# Self-study: fitting a small binder to a mixed-charge surface

How does a small protein hold a surface that is greasy in one place, strongly positive in another and negative in a third? The target is a substrate-binding protein of an amino acid ABC transporter (PAAT family) from Oxalobacteraceae. The binder is a minibinder of 91 residues.

Target sequence: MRRVWRWRCLLWCAALGGALAGGAAPAATVRMGFGDNLPPYILVEQDGGIEVEVVREALALRGHTLRAEYLPMGRLPVAYRSGRVDAIMMDVGEDMAGRGHYAEPPVLYDNVFYTLRARKLHIERPEQLRGRSIMAFVGAAKRYPEWLGALSRSPDYVERNNQAAQPLLLALGRYDVVLSDRTIFQYYVWQRRERDPAFVMPAVDEHAFTRADPRDYRPVFRDAQLRDDFNAGLAQLRKSGRYRAIYGKYRGE

Starting binder: MTRKEYEEVKKAFEKYRKDDINFTKDDIEELFELLRRLKEALEKALIEMDTELSDAIEVLIDDVQSKIDDAFEQLGLDSSERQKYKSEYYY

A model of the two together, with the target as the first chain:
Amino acid sequence: MRRVWRWRCLLWCAALGGALAGGAAPAATVRMGFGDNLPPYILVEQDGGIEVEVVREALALRGHTLRAEYLPMGRLPVAYRSGRVDAIMMDVGEDMAGRGHYAEPPVLYDNVFYTLRARKLHIERPEQLRGRSIMAFVGAAKRYPEWLGALSRSPDYVERNNQAAQPLLLALGRYDVVLSDRTIFQYYVWQRRERDPAFVMPAVDEHAFTRADPRDYRPVFRDAQLRDDFNAGLAQLRKSGRYRAIYGKYRGE
Amino acid sequence: MTRKEYEEVKKAFEKYRKDDINFTKDDIEELFELLRRLKEALEKALIEMDTELSDAIEVLIDDVQSKIDDAFEQLGLDSSERQKYKSEYYY
Repeated sequence: MRRVWRWRCLLWCAALGGALAGGAAPAATVRMGFGDNLPPYILVEQDGGIEVEVVREALALRGHTLRAEYLPMGRLPVAYRSGRVDAIMMDVGEDMAGRGHYAEPPVLYDNVFYTLRARKLHIERPEQLRGRSIMAFVGAAKRYPEWLGALSRSPDYVERNNQAAQPLLLALGRYDVVLSDRTIFQYYVWQRRERDPAFVMPAVDEHAFTRADPRDYRPVFRDAQLRDDFNAGLAQLRKSGRYRAIYGKYRGE
Repeated sequence: MTRKEYEEVKKAFEKYRKDDINFTKDDIEELFELLRRLKEALEKALIEMDTELSDAIEVLIDDVQSKIDDAFEQLGLDSSERQKYKSEYYY
């Protein structure tokens, strides 16, 4: 019978084995650097958004608590090196292989060209943007020099921080093309419908022009075990459907 | 008029351009109201394709947001307290 000996053995093994063989890091508060406000991915004032909530839930599934710090993106490597944070959302082009442990990306940004479907525009090569009025996010031409570099000095090309107006301006025909992430664009369509029930977004076409590389947006953790715990939690979120539900929250689903 | 609204907010904001402000919570509320008015004016200027006015409004938005950050820091508000002033529509 598994009587007194197995019961006492379990207590002893649990005390010793749990500390050494438990696999997971002890419960920790993880200070993590995120970029600045970027609805719906990063909602600084709400301490939330898709990106923040995915990271928070992935860590929580492994017993950890997220403490988010919101910084200008260029400051993330400095905050990491100085020990201000335990992890950062991305390396900002600085190779961290010798200074940390890359994790799986919690989000994938997916920039596309939006056009009104009724216009029947074709955007498959950079030359097809010539002569089109284009509104993009700030820095788009620098990020996509093949597609936008030649256009960046045209009076028909504009970059603005205000992405909230993009769906309306496209709907009104003020621009032929808006460049946006799919989730950001959909979020602002939804937000505008909530604010103005009379708003009707016309049908749009999405023109993919680049492929998101998962390695472009990988978090960096100082502690390898916390990185492993994050990856395991993220995988659970994806399998459980919780990942999709977090996104759906910001699409009005 | 969109330009008149911009000029009114610009004028109302002038008291905040000095360096030695002792902020109150009422100042934060006023700054957020100015920010809301500017975001509305910016959308109208963008619809009108008024590039010069749109640029001017964006600069003033940045200035107002900077003073909100200064006020939050000076008053020592934590993230929970800052959330109480939040608007999902500040871009």

On the target, Leu168, Leu169 and Leu172 form a greasy helical patch, Arg160, Arg192 and Arg195 bring positive charge, and Glu45 brings negative charge. The starting binder meets the leucines and arginines mainly with helices 2 and 3, and Glu45 with helix 4. Nothing here was tested at the bench: the structures are modelled, and so is every effect on binding.

The parent is always the best design so far. A variant replaces it only when predicted to be better.

## 1. Glutamate 58 to leucine, glutamate 88 to threonine

In the parent, the binder's Glu58, on helix 3, lies against the target's Arg160 and forms a salt bridge with it. Glu88, on helix 4, has no steady contact. Does the variant with both replacements bind the target more tightly than the parent does?

No, it is predicted to bind far less tightly. The model finds no reliable placement for it, so there are no new contacts to read. Leucine carries no charge to pair with an arginine, which may be the reason, though the two replacements are not separated.

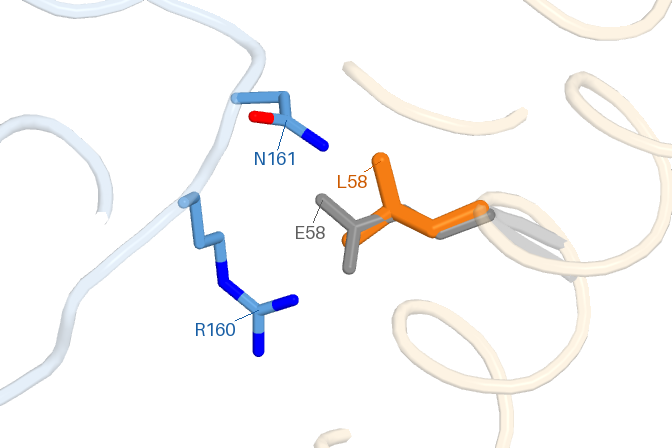
Glutamate 58 to leucine, laid onto the earlier design's pose, with the old side chain in gray, the new one in orange and the target's Arg160 and Asn161 in blue. Only one of the repeated predictions is pictured each time, with dashes for its possible hydrogen bonds; the text goes by what most predictions agree on, which may be fewer bonds.

## 2. Serine 87 to aspartate, glutamate 88 to lysine

Both residues sit on the binder's helix 4, and neither steadily touches the target. How would you rate this pair as a modification to the binder's binding?

Neutral, most likely: the prediction is about level with the parent, which stays. Asp87 and Lys88 also make no steady contact. The pose shifts, and the binder's Arg82 now lies against the target's Glu45 in a salt bridge. The contacts don't show why this brings no predicted gain.

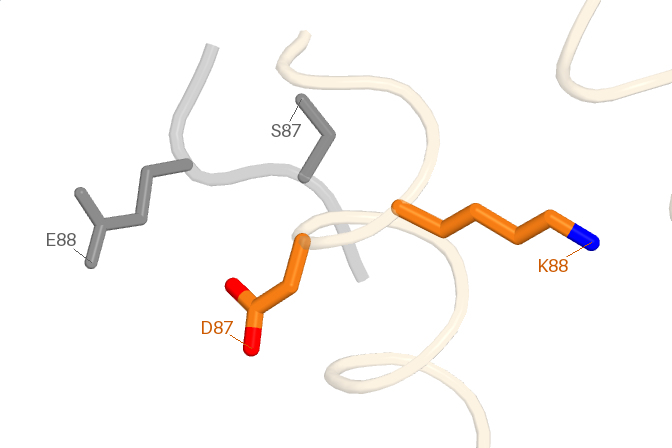
Serine 87 to aspartate and glutamate 88 to lysine, with the old binder laid onto the new pose and no target residue close enough to be drawn.

## 3. Glutamine 65 to arginine

Gln65, on the binder's helix 3, has no steady contact with the target. Weaker or stronger: the binder with arginine here?

Stronger, by prediction, and this variant becomes the parent. Yet Arg65 makes no steady contact either. The one listed change is at the binder's final residue, Tyr91, which now rests against the target's Asn162. That hardly explains the gain, so the cause stays open.

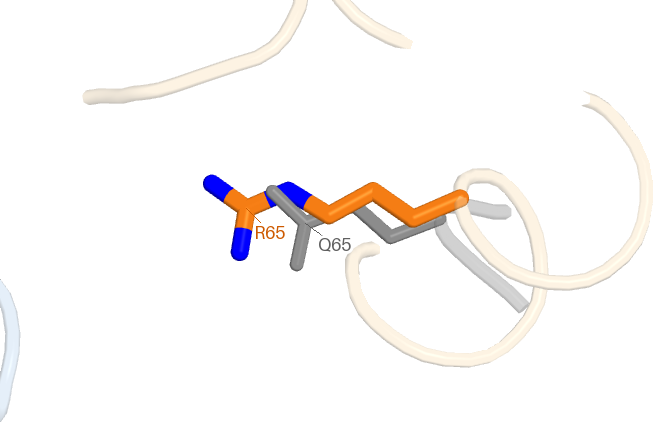
Glutamine 65 to arginine, with no target residue close enough to be drawn.

## 4. Tyrosine 90 to asparagine

Tyr90, near the end of the binder's helix 4, lies against the target's Asn37, Val44 and Glu45. What would you expect this replacement to do to the strength of binding, if anything?

Probably weaken it; the parent stays. Asn90 has no steady contact, and Tyr91 loses its hold on the target's Asn162. The binder's Glu43 gains a salt bridge with Arg195, but the prediction is still worse. Asparagine is smaller and has no aromatic ring, so lost contact area is a fair inference.

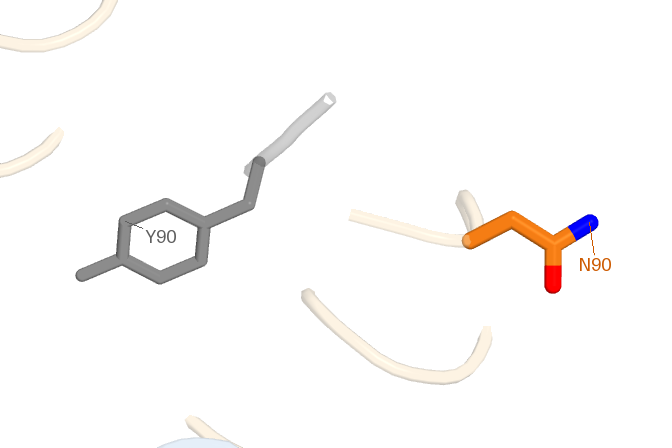
Tyrosine 90 to asparagine, with the old binder laid onto the new pose and no target residue close enough to be drawn.

## 5. Glutamate 58 to arginine, arginine 82 to phenylalanine

The binder's Glu58 holds its salt bridge with the target's Arg160, while Arg82, on helix 4, only grazes Glu45. Is this variant predicted to be the better binder?

No, it is predicted to be much worse, and no dependable pose emerges. Arginine at 58 would set positive charge against positive charge, a likely source of trouble. The change at 82 came along with it, so the blame can't be assigned.

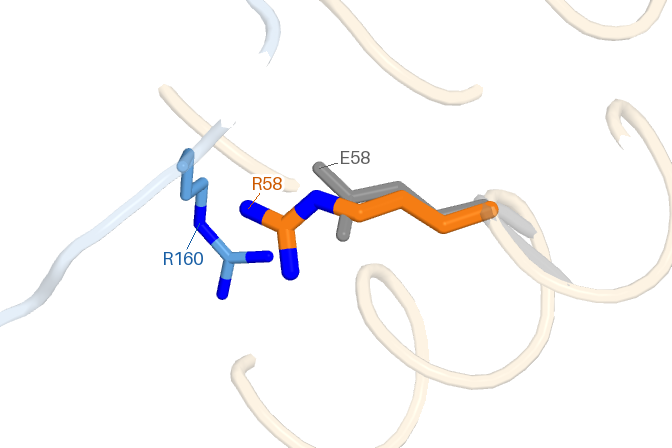
Glutamate 58 to arginine, laid onto the earlier design's pose, with the target's Arg160.

## 6. Leucine 42 to tryptophan, arginine 82 to histidine, tyrosine 91 to threonine

Leu42, on the binder's helix 2, sits against the target's Asn162. Arg82 has only a marginal contact with Glu45, and Tyr91 covers Asn161 and Asn162. Imagine a binder that differs from the parent only by these three replacements. How would its affinity for the target compare?

Much lower than the parent's, by prediction. Trp42 covers both Asn161 and Asn162, and the binder's Ser54 gains a hydrogen bond to Arg160, but His82 and Thr91 have no steady contact. Losing the aromatic ring at 91 may contribute, though three changes at once hide the main cause.

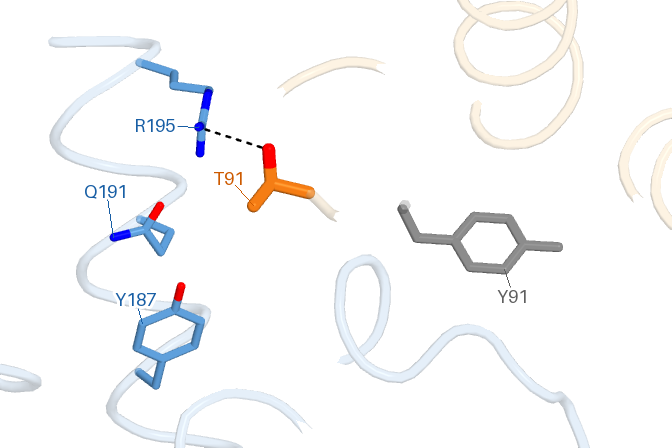
Tyrosine 91 to threonine, with the old binder laid onto the new pose and the target's Tyr187, Gln191 and Arg195.

## 7. Glutamate 58 to histidine, tyrosine 90 to leucine

Glu58 pairs with the target's Arg160, and Tyr90 leans on Asn37, Val44 and Glu45. Does the variant carrying both replacements bind more tightly than the parent?

No, far less tightly, the model predicts, and it offers no trustworthy pose. Histidine lacks glutamate's negative charge, so a lost salt bridge is a plausible reason. Leucine 90 may also matter.

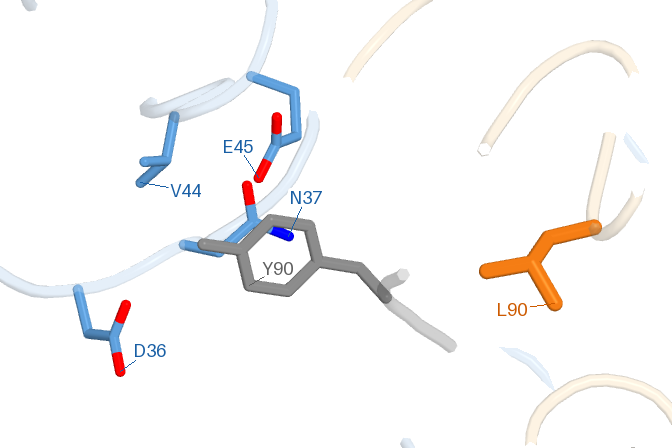
Tyrosine 90 to leucine, laid onto the earlier design's pose, with the target's Asp36, Asn37, Val44 and Glu45.

## 8. Glutamate 43 to lysine, isoleucine 47 to alanine, serine 54 to asparagine

On the binder's helix 2, Glu43 touches the target's Leu168 and forms a salt bridge with Arg192. Ile47 sits on Leu168 and Leu172, and its backbone hydrogen-bonds to Arg174. Ser54, on helix 3, has a faint contact with Arg160. Rate the trio as a modification to binding.

Harmful, most likely, and by a wide margin. No pose can be trusted. Lysine would face Arg192 with like charge, and alanine offers the leucines less greasy surface; either could be at fault.

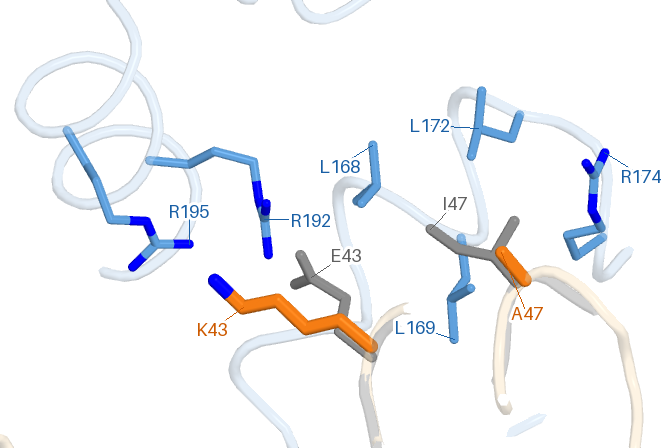
Isoleucine 47 to alanine and glutamate 43 to lysine, laid onto the earlier design's pose, with the target's Leu168, Leu169, Leu172, Arg174, Arg192 and Arg195.

## 9. Serine 54 to glutamine, tyrosine 89 to lysine, tyrosine 91 to alanine

Ser54 only brushes the target's Arg160. Tyr89, on the binder's helix 4, lies on Glu45, and Tyr91 lies on Asn161 and Asn162. Weaker or stronger with all three replaced?

Weaker, by prediction. Gln54 does hydrogen-bond to Arg160, and the binder's Gln83 and Lys86 settle on Gln46 and Glu45. But Lys89 and Ala91 have no steady contact, and neighbouring Tyr90 lets go of Asn37 and Glu45. The lost aromatic contacts probably outweigh the gains.

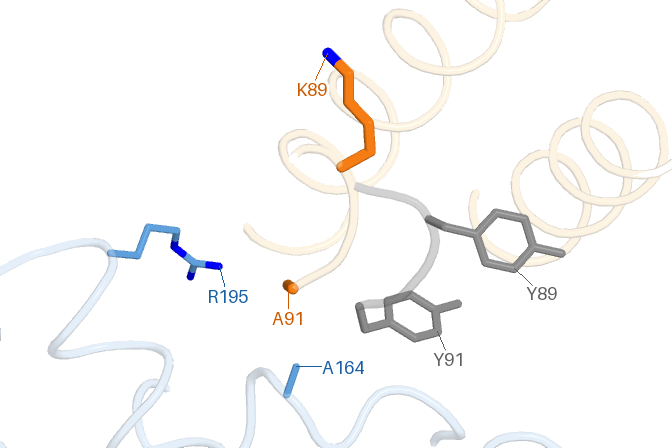
Tyrosine 91 to alanine and tyrosine 89 to lysine, with the old binder laid onto the new pose and the target's Ala164 and Arg195.

## 10. Aspartate 55 to alanine, glutamate 58 to methionine, arginine 82 to lysine

Asp55 and Glu58, both on the binder's helix 3, each form a salt bridge with the target's Arg160. Arg82 makes slight contact with Glu45. What would you expect these replacements to do to the strength of binding?

Probably weaken it severely; again the model commits to no pose. Two negative charges facing Arg160 are gone, which may well be the reason, but the variant can't say which one counts more.

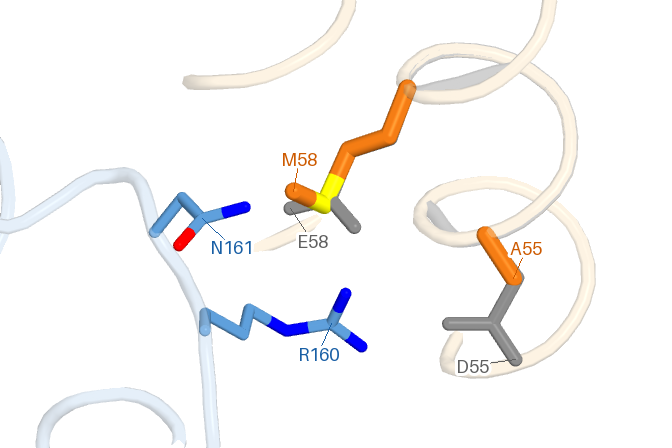
Glutamate 58 to methionine and aspartate 55 to alanine, laid onto the earlier design's pose, with the target's Arg160 and Asn161.

## 11. Phenylalanine 32 to tyrosine, threonine 51 to glutamine

Phe32, on the binder's helix 2, has no steady contact. Thr51, on helix 3, just reaches the target's Arg160. Is this variant predicted to be the better binder?

Yes, predicted better, and both replacements carry forward in the new parent. Tyr32 hydrogen-bonds to Glu45. Gln51 lies against Val158 and hydrogen-bonds to Arg160 and Tyr175. Both new side chains add polar reach, a likely source of the gain, but their shares are unknown.

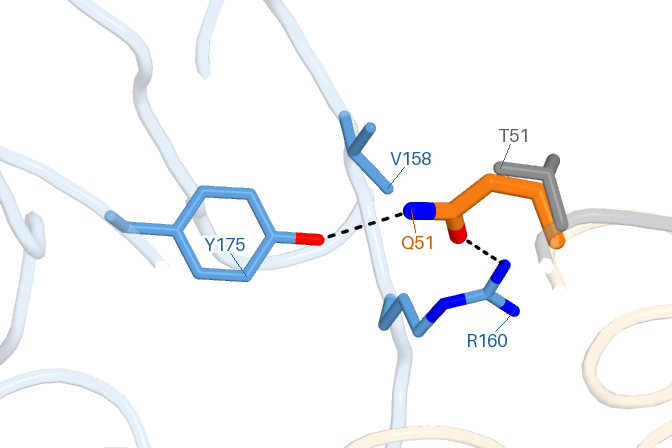
Threonine 51 to glutamine, with the target's Val158, Arg160 and Tyr175.

## 12. Leucine 46 to threonine, isoleucine 47 to glutamine

Leu46, on the binder's helix 2, covers the target's Arg160, Asn162 and Leu169. Ile47 covers Leu168 and Leu172, with its backbone bonded to Arg174. How would the affinity of a binder with both replacements compare with the parent's?

Far lower, the model predicts, with no pose to rely on. Both newcomers are more polar and suit a leucine patch poorly, which is the likely reason, though not one that separates the two.

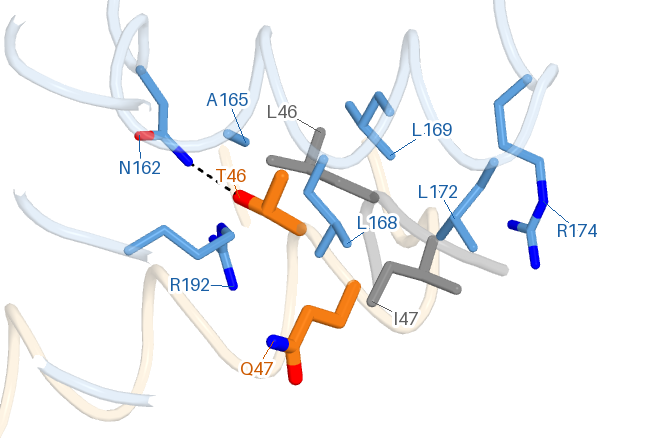
Leucine 46 to threonine and isoleucine 47 to glutamine, with the target's Asn162, Ala165, Leu168, Leu169, Leu172, Arg174 and Arg192.

## 13. Glutamate 43 to aspartate

Glu43 touches the target's Leu168 and forms a salt bridge with Arg192. Aspartate keeps the charge on a shorter side chain. Does this variant bind more tightly than the parent?

No, less tightly, by prediction. Asp43 keeps both contacts, while Tyr90 loses its contact with Asn37. The shorter side chain may fit less well, but the contacts alone don't settle it.

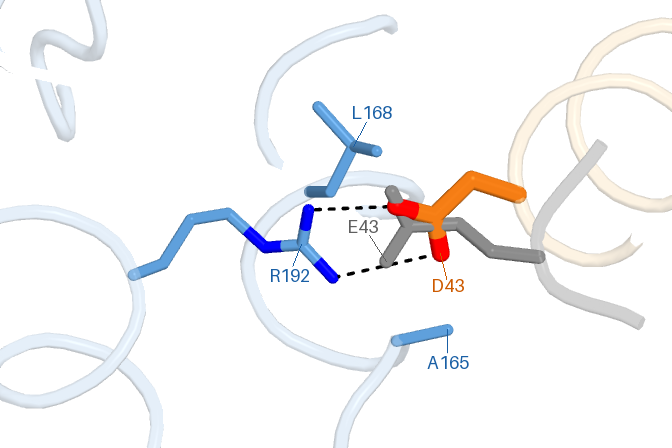
Glutamate 43 to aspartate, with the target's Ala165, Leu168 and Arg192.

## 14. Serine 79 to asparagine, glutamate 88 to methionine

Ser79, on the binder's helix 4, barely reaches the target's Glu45, and Glu88 reaches nothing steadily. Rate the pair as a modification to binding.

Neutral, most likely, so the parent stays. Asn79 makes only faint contact with Val44, Glu45 and Tyr70, and Met88 makes none that lasts. With so little changed at the interface, a level prediction is unsurprising.

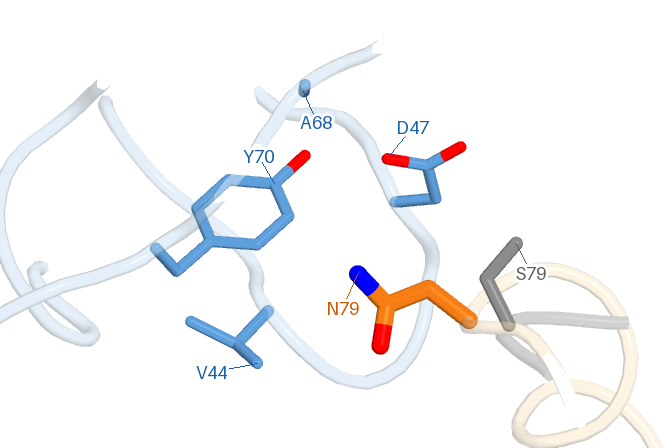
Serine 79 to asparagine, with the target's Val44, Asp47, Ala68 and Tyr70.

## 15. Tyrosine 91 to phenylalanine

In this parent, Tyr91 lies against the target's Arg195. Phenylalanine keeps the ring and drops the hydroxyl. Weaker or stronger?

Neither, by prediction; the two are about level. Phe91 has only light contact with Asn37 and Asn162. The hydroxyl seems to matter little here.

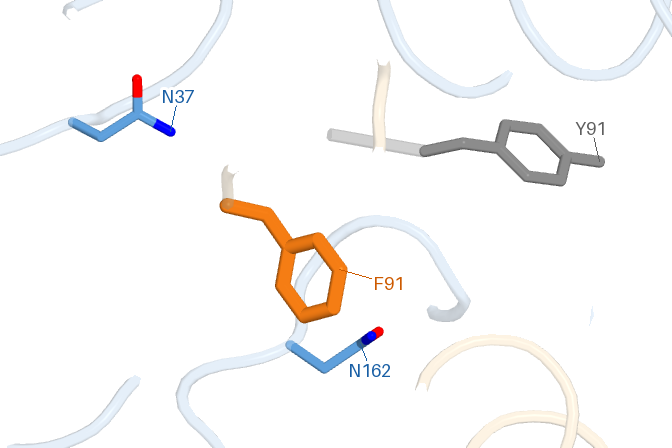
Tyrosine 91 to phenylalanine, with the old binder laid onto the new pose and the target's Asn37 and Asn162.

## 16. Leucine 46 to tryptophan, aspartate 55 to asparagine

Leu46 covers the target's Arg160, Asn162 and Leu169, and Asp55 forms a salt bridge with Arg160. What would you expect this pair to do to the strength of binding?

Probably weaken it greatly. Trp46 keeps those contacts and adds Ala165, while Asn55 and Ser54 hydrogen-bond to Arg160. But Leu42 leaves Asn162, Gln51 loses its bond to Tyr175, and Glu58 no longer lies against Arg160. Neutral asparagine can't form a salt bridge, which may be part of the cause; the bulk of tryptophan may be another.

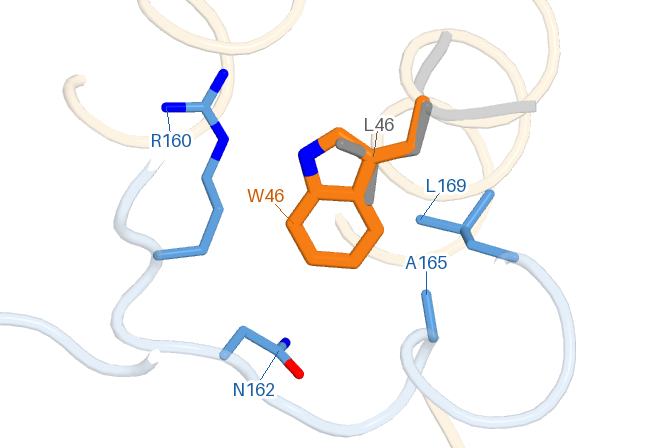
Leucine 46 to tryptophan, with the target's Arg160, Asn162, Ala165 and Leu169.

## 17. Glutamate 29 to lysine, serine 79 to asparagine, lysine 86 to alanine

Glu29, on the binder's helix 2, has no steady contact. On helix 4, Ser79 and Lys86 make only marginal ones, with the target's Glu45 and Gln46. Is this variant predicted to be the better binder?

Yes, predicted better, and all three replacements carry forward. Asn79 now hydrogen-bonds to Asp47 and to the backbone of Ala68, Ala86 lies on Glu45, and Arg82 reaches Val44. Tyr90 gives up Asn37 and Glu45. The new polar contacts at 79 may help, but the same asparagine brought no gain in variant 14, so the credit stays shared.

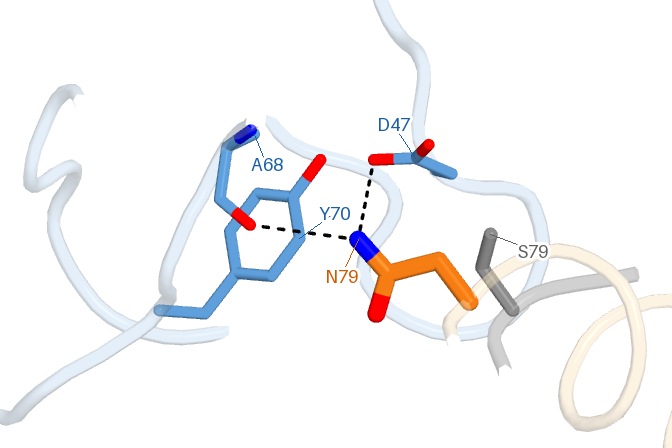
Serine 79 to asparagine, with the target's Asp47, Ala68 and Tyr70.

## Where the parent ends up

The best design is variant 17, which carries lysine 29, tyrosine 32, glutamine 51, arginine 65, asparagine 79 and alanine 86. It is predicted to bind far better than the starting binder, in a pose the model holds with confidence. Arg65, which had no steady contact when it arrived, now forms a salt bridge with the target's Glu45.

Final binder: MTRKEYEEVKKAFEKYRKDDINFTKDDIKELYELLRRLKEALEKALIEMDQELSDAIEVLIDDVRSKIDDAFEQLGLDNSERQKYASEYYY

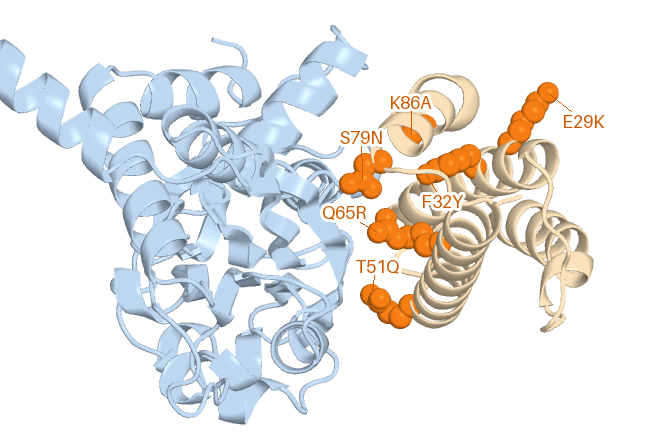
The whole final complex, with the target in pale blue, the binder in pale orange and the side chains that differ from the start as orange spheres.

## What this target wants from a binder

The predictions favor negative charge facing the target's arginines: glutamate at 43 for Arg192 and Arg195, and aspartate 55 and glutamate 58 for Arg160. Leucine, arginine, histidine and methionine at 58 all came out far worse, though always in company. At 43, even aspartate alone was worse, so length may matter as well as charge.

They also favor greasy side chains of the right size on helix 2: leucine at 42 and 46, isoleucine at 47. Polar, smaller or bulkier substitutes there appeared only in variants that fared far worse, never alone.

Around the edges, polar reach looks useful: glutamine at 51 for Arg160 and Tyr175, and asparagine at 79 for Asp47. Arginines at 65 and 82 suit Glu45. An aromatic residue seems enough at 91. Tyrosine at 90 is better than asparagine, yet the final design improves while losing part of that tyrosine's contact, so its weight is uncertain.

What to avoid, on these predictions, is removing or reversing the acids that face the arginines, or putting polar groups on the leucine patch. Nor is a new contact proof of gain: glutamine 54 gained a bond to Arg160 in a variant that was still predicted to be worse.